Client: The target is an HTH hxlR-type domain-containing protein, with this sequence: MIRSLTLTHGRHRSRDGGIRSDTDYRGGVRAPLDKDMFDPLCPSGLMPIRVGDKWAGMVIRCLEHGPRRFSELRVPIRGVTAKALTKSLRGLERDGLVSRVAGLGYELTPLGRSILEPLDAMCAWAREHWDELIDAREA

The starting minibinder is: SEAEEEEAVDFFEILAAILVDDEDDEEGEAAVQSLVSAFRYAVEQGDEEGAAELLSYVLYSLYLKRNQ

A model of the two together, with the target as the first chain:
Amino acid sequence: MIRSLTLTHGRHRSRDGGIRSDTDYRGGVRAPLDKDMFDPLCPSGLMPIRVGDKWAGMVIRCLEHGPRRFSELRVPIRGVTAKALTKSLRGLERDGLVSRVAGLGYELTPLGRSILEPLDAMCAWAREHWDELIDAREA
Amino acid sequence: SEAEEEEAVDFFEILAAILVDDEDDEEGEAAVQSLVSAFRYAVEQGDEEGAAELLSYVLYSLYLKRNQ
């Protein structure tokens, strides 16, 4: 469902073509970036789930309460093509979040189940800011 | 049994999806769903020859795709 109205219209305070803020660089000091801030083993560089993957989050949530077959996953995930769902499931398997269960389809691994909490938080955030997200895309 | 039939149809759909390259290919998706509907119908009617023919078509198409 799309909410067409935002209750706040002052969330963006951009001025005159650019990211010039009301605080220029000389008014504050920011630490130089650490050249080693992204160690190859840094968790941010090892994001195990493609959180921006349109379908992966939905698949994980569909499996919260038990295993589901391929065709069952297609019911609530509207607009997903067979190719997109197959690719998403293979990615989730590769990342260790989902596994095949003979005769039952797919299920969350223990690791996959552990990501439900952060995923729910992301969904809650999106619900809270739905109007703003829609307005940004339509502006 | 019905469980075995549903497993067969799911397997067929997964195979057919491999033939499509792009996730948002509407023509490819329509082709997959046409094949799946035909396969499901054949299975539901006990048309083993029709189901086998559709499966053979998909498998041969996958073979051709891999050898290109």

Consultant: All structures and effects on binding discussed here come from computed models of the complex, not from measurements.

Client: What's the verdict on Phe11→Glu in the binder?

Consultant: Unfavourable, with much weaker predicted binding. Phe11, in the binder's first helix, has no consistent contact with the target, yet with glutamate there the binder cannot be placed reliably. The contacts don't explain this loss. The starting design remains the parent, the best design so far and the one each edit is made on.

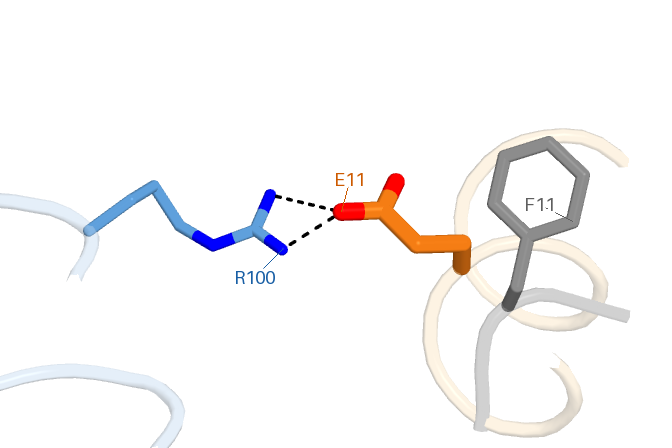
Phe11→Glu is shown with the old side chain in gray, the new one in orange and target Arg100 in blue. These views use one predicted model apiece and draw its polar contacts as dashes; the text follows the consensus of the predictions, so the two can differ.

Client: Explain briefly how Glu13→Thr changes binding.

Consultant: It sharply erodes predicted binding. Glu13, in the first helix, rests against target Phe70 and Ala82 and forms a salt bridge with target Arg74. The variant has no dependable docking position. Threonine is shorter and uncharged, so it probably sacrifices both the packing and the charge pairing.

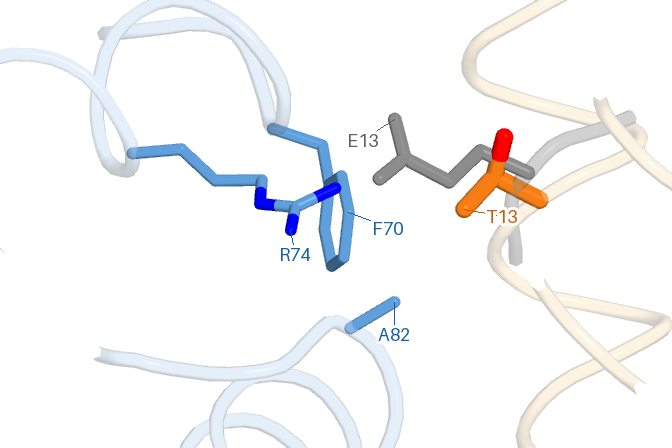
Glu13→Thr is shown with target Phe70, Arg74 and Ala82.

Client: Is the binder worse than the parent after Glu29→Phe?

Consultant: Yes, it is predicted to bind far worse. From the second helix, Glu29 pairs with target Arg74, lies against target Thr81 and hydrogen-bonds to the backbone of target Ala82. A phenyl ring can supply neither the charge nor the hydrogen bond, which may be why the modelled complex becomes uncertain.

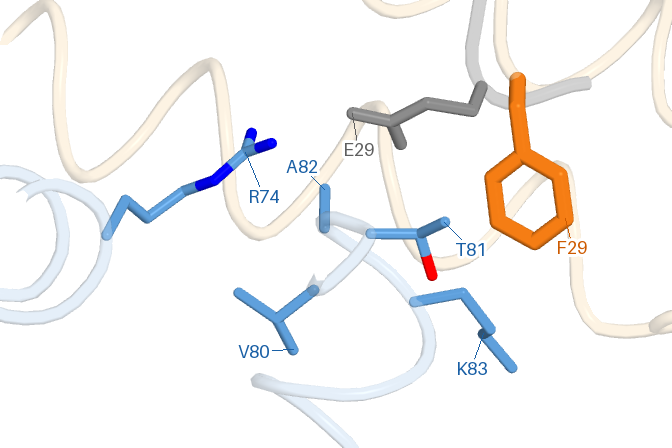
The Glu29→Phe variant is laid onto the parent's pose, beside target Arg74, Thr81, Ala82 and Lys83.

Client: Does Ile14→Trp make a better or a worse binder?

Consultant: A much worse one, by prediction. Ile14, in the first helix, makes a hydrophobic contact with target Phe70. With tryptophan, no convincing bound arrangement emerges. The large indole ring likely needs more room than this spot offers.

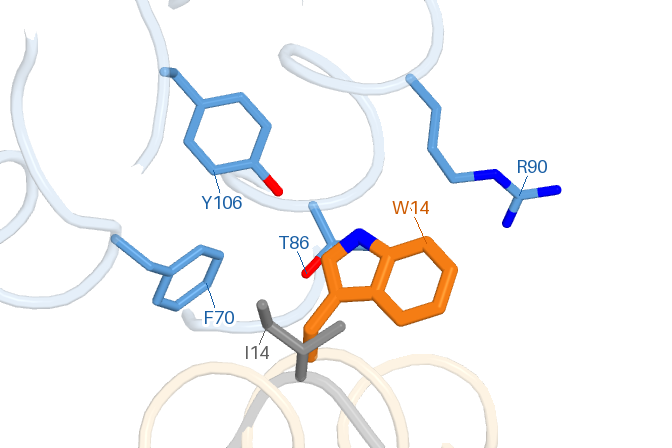
Ile14→Trp appears with target Phe70, Thr86, Arg90 and Tyr106.

Client: What's the verdict on Asp22→Ser?

Consultant: Strongly unfavourable for predicted binding. Asp22, in the loop after the first helix, only grazes target Lys83, but the serine variant's placement is unreliable. Losing negative charge near a lysine may matter, though so faint a contact hardly explains so large a drop.

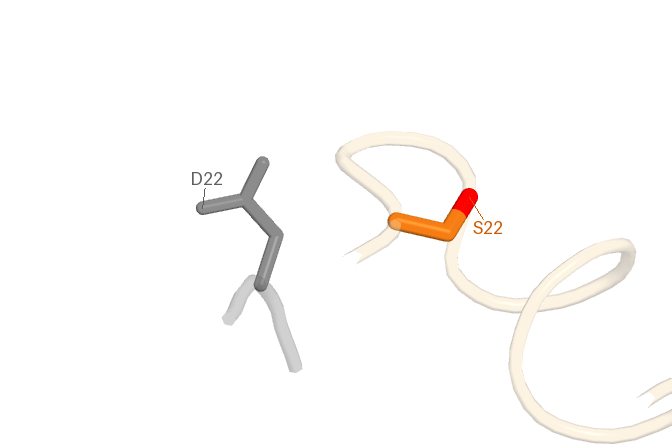
The Asp22→Ser variant is laid onto the parent's pose, with no target residue close enough to draw.

Client: How does Asp21→Ala change binding?

Consultant: It is expected to weaken binding greatly. This neighbouring loop aspartate also just brushes target Lys83, and alanine leaves the binding mode unresolved. The aspartate might support the loop's shape or its attraction to the target, but the contacts don't settle that.

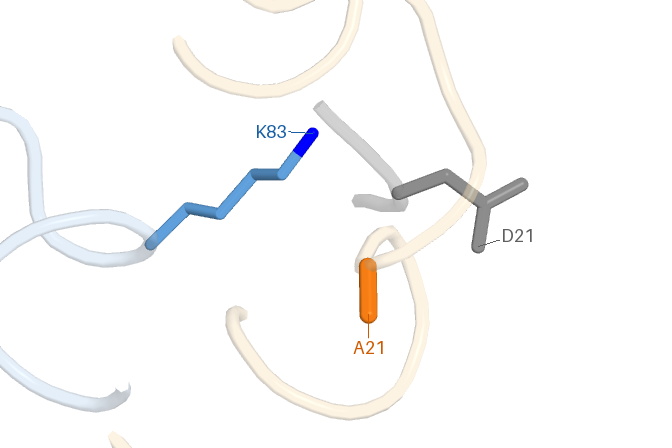
Asp21→Ala is shown with target Lys83.

Client: Is the binder worse after Val20→Ile?

Consultant: Yes, its modelled binding is far worse. Val20, in the loop, nestles against target Lys83 and hydrogen-bonds to it through the binder's backbone. Isoleucine adds only a methylene group, yet the variant finds no trustworthy fit. The loop may be sensitive to side-chain shape here.

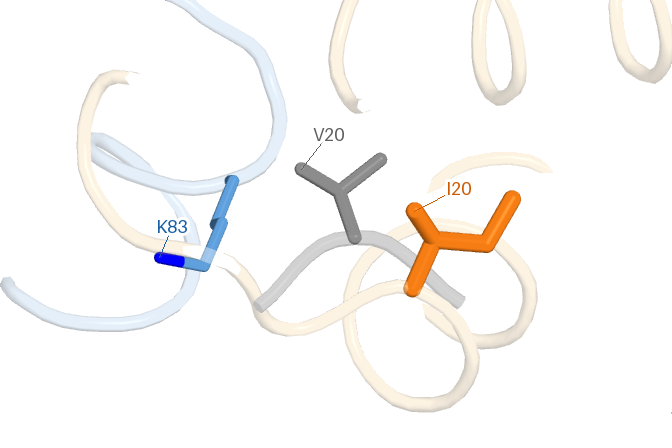
Val20→Ile appears beside target Lys83.

Client: Would you expect a better or a worse binder from Ala17→Trp?

Consultant: A far worse binder is predicted. Ala17, in the first helix, sits against target Ala82, and with tryptophan the docking becomes doubtful. Contact between alanines implies a close approach, which a bulky ring would probably obstruct.

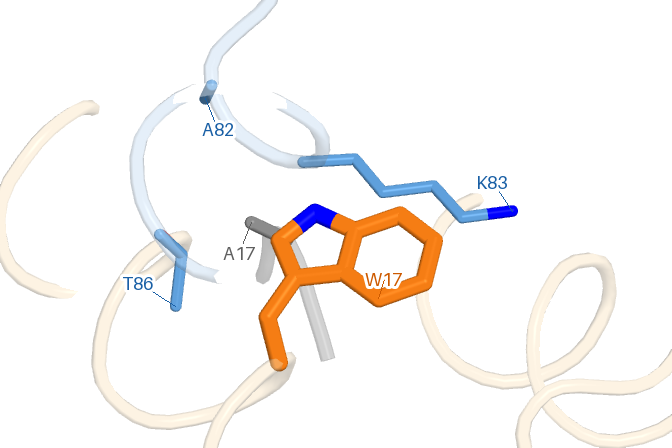
Ala17→Trp is shown with target Ala82, Lys83 and Thr86.

Client: What's the verdict on Glu29→Tyr?

Consultant: Unfavourable, with far weaker computed binding. Glu29's links to target Arg74, Thr81 and Ala82 give way to a poorly defined complex. Tyrosine can hydrogen-bond but fares as phenylalanine does, suggesting that a hydroxyl on a large neutral ring cannot replace the carboxylate.

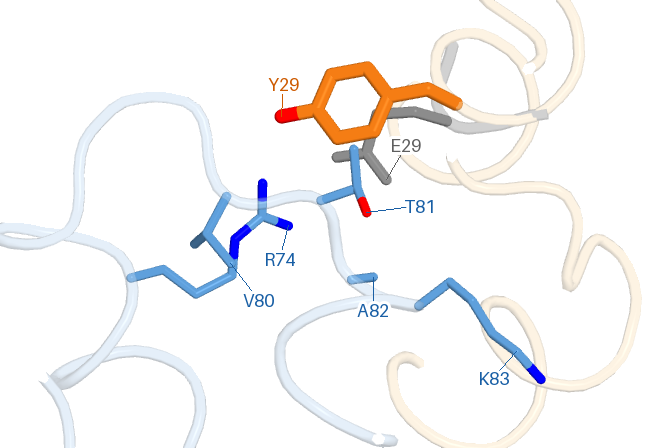
The Glu29→Tyr variant is overlaid on the parent's pose, with target Arg74, Thr81, Ala82 and Lys83.

Client: What does Ile18→Glu do to binding?

Consultant: It boosts predicted binding. Ile18, in the first helix, scarcely reaches target Lys83, whereas glutamate forms salt bridges with target Lys83 and Arg90. Binder Ile14 also gains contact with target Thr86. An acid appears to suit this basic patch better than a hydrocarbon does. This variant becomes the parent.

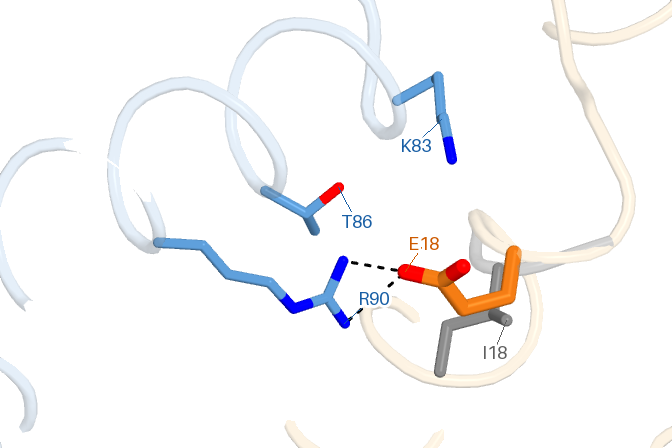
Ile18→Glu is shown with target Lys83, Thr86 and Arg90.

Client: Is the binder worse than this new parent after Glu18→Arg?

Consultant: Yes, it is predicted to bind far worse. Glu18 pairs with target Lys83 and Arg90, while the arginine variant has no reliable bound position. A positive side chain probably repels those residues, consistent with this spot preferring an acid. Glu18 stays.

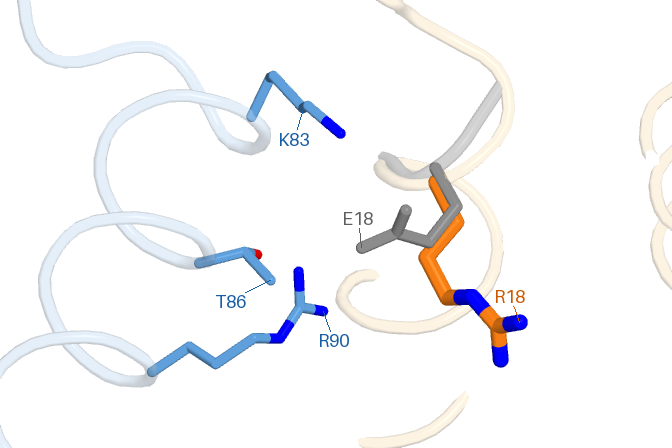
Glu18→Arg appears with target Lys83, Thr86 and Arg90.

Client: Does Ala17→Ile give a better or a worse binder?

Consultant: A much worse one in the models. Alanine fits against target Ala82, but isoleucine leaves it unclear how the proteins meet. As with tryptophan, the likely problem is too much bulk in a narrow space.

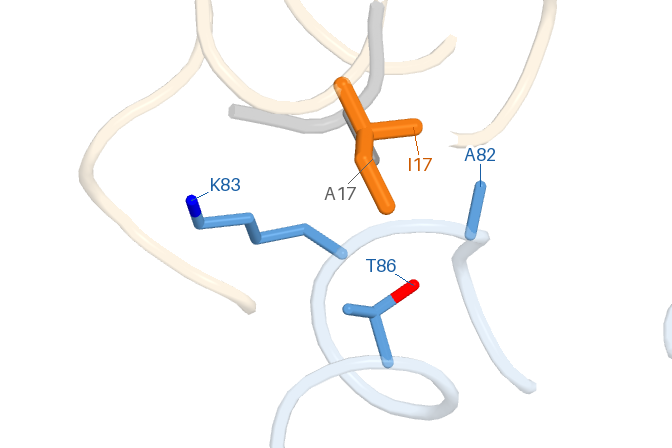
Ala17→Ile is shown with target Ala82, Lys83 and Thr86.

Client: What's the verdict on Val20→Gln?

Consultant: Unfavourable, with a large fall in predicted binding. Glutamine keeps valine's packing and backbone hydrogen bond with target Lys83, and adds a hydrogen bond to that lysine's backbone. However, binder Lys65 now lies near target Lys83, and binder Ile14 loses contact with target Thr86. Charge repulsion and lost packing may outweigh the new bond. Together with the isoleucine result, this suggests that larger side chains here disturb the fit.

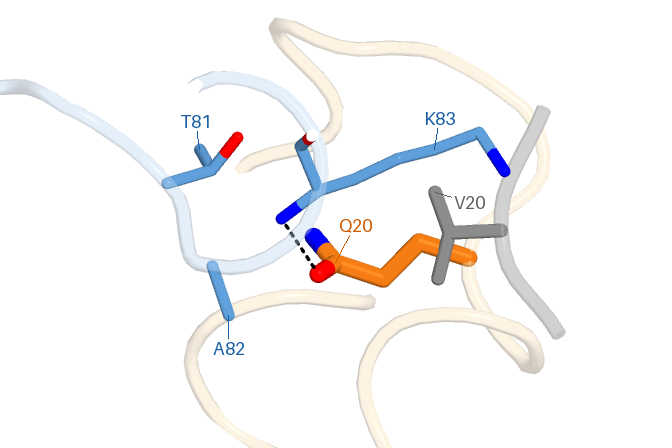
Val20→Gln appears with target Thr81, Ala82 and Lys83.

Client: Explain briefly how Glu7→Gln changes binding.

Consultant: It leaves predicted binding about as it is. Glu7, early in the first helix, skims target Gly103, and glutamine makes similarly faint contact with target Leu104. The charge seems to matter little at this position. The parent keeps Glu7.

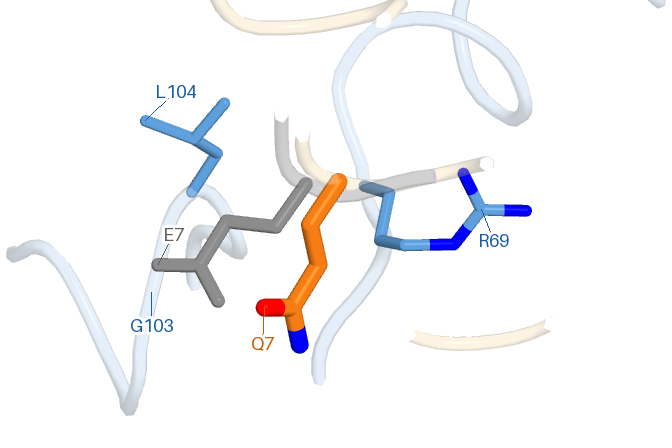
Glu7→Gln is shown with target Arg69, Gly103 and Leu104.

Client: Is the binder worse after Phe11→Glu on the current parent?

Consultant: No, it is predicted to bind better. Phenylalanine has no lasting target contact, while glutamate forms a salt bridge with target Arg100, although binder Ile14 loses its contact with target Thr86. The same edit is strongly unfavourable in the starting design, which differs only in having Ile18. Perhaps Glu18 steadies the docking enough for Glu11 to pair with the arginine. An edit's value can depend on its background. The parent now carries Phe11→Glu + Ile18→Glu.

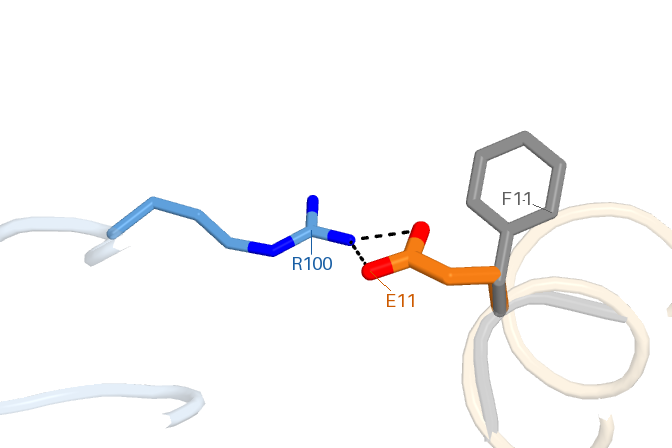
Phe11→Glu is shown with target Arg100, with the old binder laid onto the new pose.

Client: Does Glu23→Met turn this into a better or a worse binder?

Consultant: A far worse binder, as modelled. Glu23, in the loop, forms a salt bridge with target Lys87, lies against target Lys83 and Ala84, and hydrogen-bonds through its backbone to target Thr81. Methionine has only a backbone hydrogen bond to target Lys83. Binder Val20 loses its hold on that lysine, while binder Asp21 gains a backbone hydrogen bond to it and binder Asp25 a salt bridge. The loop seems to shift without its acidic anchor, and the new contacts apparently don't compensate.

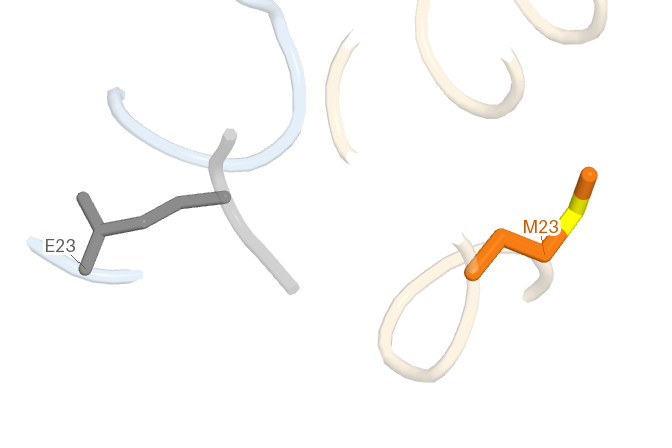
Glu23→Met is shown with the old binder laid onto the new pose and no target residue near enough to draw.

Client: What's the verdict on Glu29→Leu?

Consultant: Unfavourable, with much weaker binding expected. Glu29 engages target Arg74, Thr81 and Ala82, whereas the leucine variant cannot be docked with any certainty. Leucine is closer to glutamate in size than the aromatic replacements are, so the missing carboxylate is the likeliest common cause.

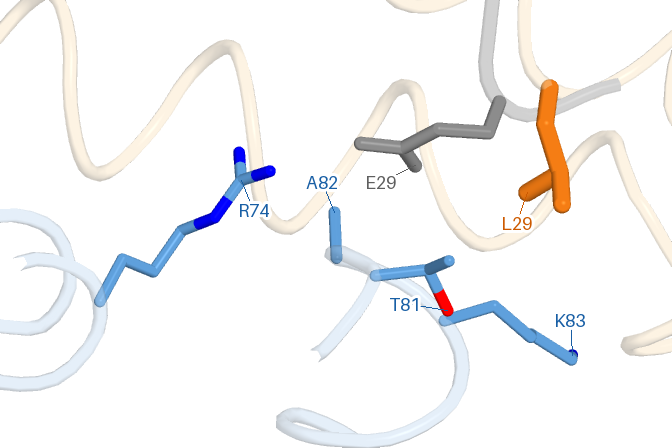
Glu29→Leu appears with target Arg74, Thr81, Ala82 and Lys83.

Client: How does Glu13→Trp change binding?

Consultant: It erodes predicted binding. Tryptophan preserves the contacts with target Phe70 and Ala82, but merely leans on target Arg74 where glutamate forms a salt bridge. Binder Asp10 also gains contact with target Arg69. Retained packing may explain why the loss is milder than with threonine, though the parents differ. Both results point to a need for the charge, and Glu13 stays.

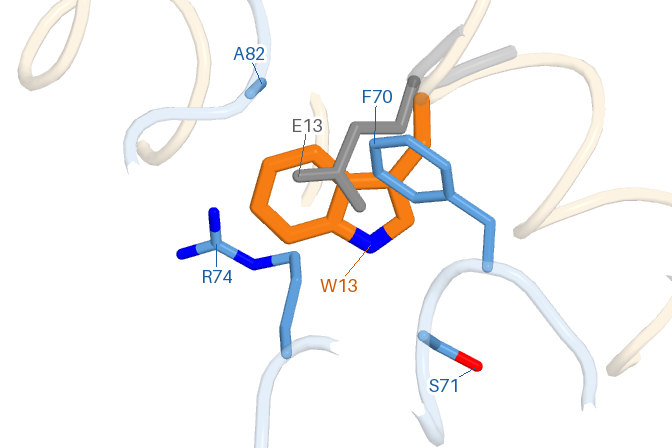
Glu13→Trp is shown with target Phe70, Ser71, Arg74 and Ala82.

Client: Is the binder worse than the parent after Asp10→Ser?

Consultant: Yes, it is predicted to bind worse. Asp10, in the first helix, touches target Phe70 and hydrogen-bonds to target Ser71. Serine does the same and adds a bond to that residue's backbone, while binder Glu6 also gains a hydrogen bond to target Ser71. These contacts don't explain the decline, though removing an acid near a basic surface may contribute. Asp10 stays.

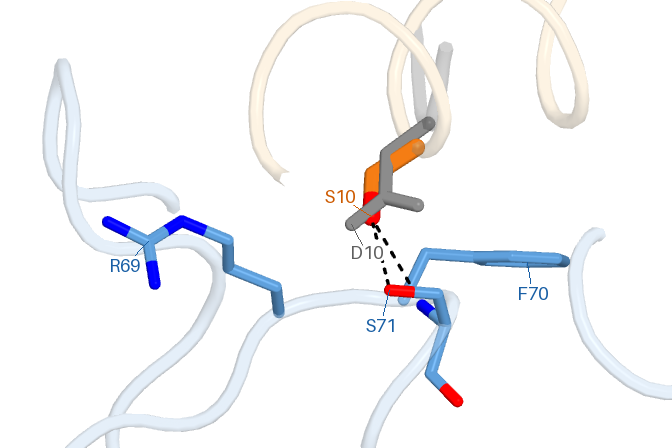
Asp10→Ser appears with target Arg69, Phe70 and Ser71.

Client: Which design is best overall?

Consultant: The one carrying Phe11→Glu + Ile18→Glu. It is predicted to bind far better than the starting design, and its interface is modelled with confidence. Its sequence is: SEAEEEEAVDEFEILAAELVDDEDDEEGEAAVQSLVSAFRYAVEQGDEEGAAELLSYVLYSLYLKRNQ

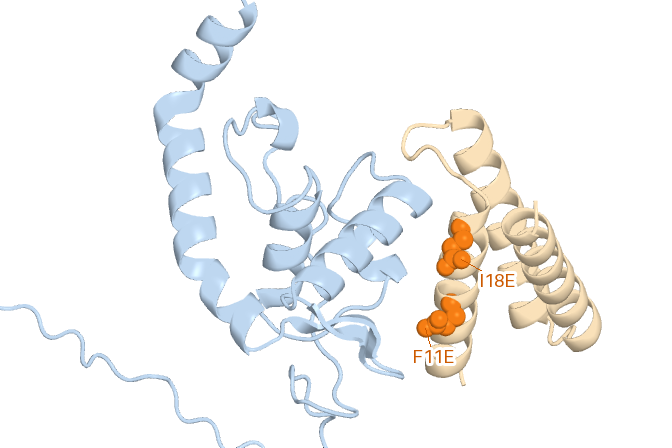
The whole final complex shows the target in pale blue and the binder in pale orange, with the side chains changed by Phe11→Glu + Ile18→Glu as orange spheres.

Client: What does this target want from a binder?

Consultant: The predictions favour acidic side chains that meet the target's arginines and lysines. In the best design, binder Glu13 and Glu29 pair with target Arg74, Glu23 with target Lys87, Glu18 with target Arg90, and Glu11 with target Arg100. Glu11 helps only in the background containing Glu18.

Among these charges, the models favour compact nonpolar residues: binder Ile14 against target Phe70, Ala17 against target Ala82, and Val20 against target Lys83. They also favour keeping binder Asp10 beside target Ser71, along with the binder's loop residues Asp21 and Asp22, despite the faint contacts those loop residues make. Binder position 7 tolerates glutamine.

The predictions argue against enlarging binder positions 14, 17 and 20, placing a positive charge at 18, or replacing the acids at 13, 23 and 29 with neutral side chains. Extra hydrogen bonds alone do not ensure better predicted binding, which seems to depend more on matching charge and a close fit.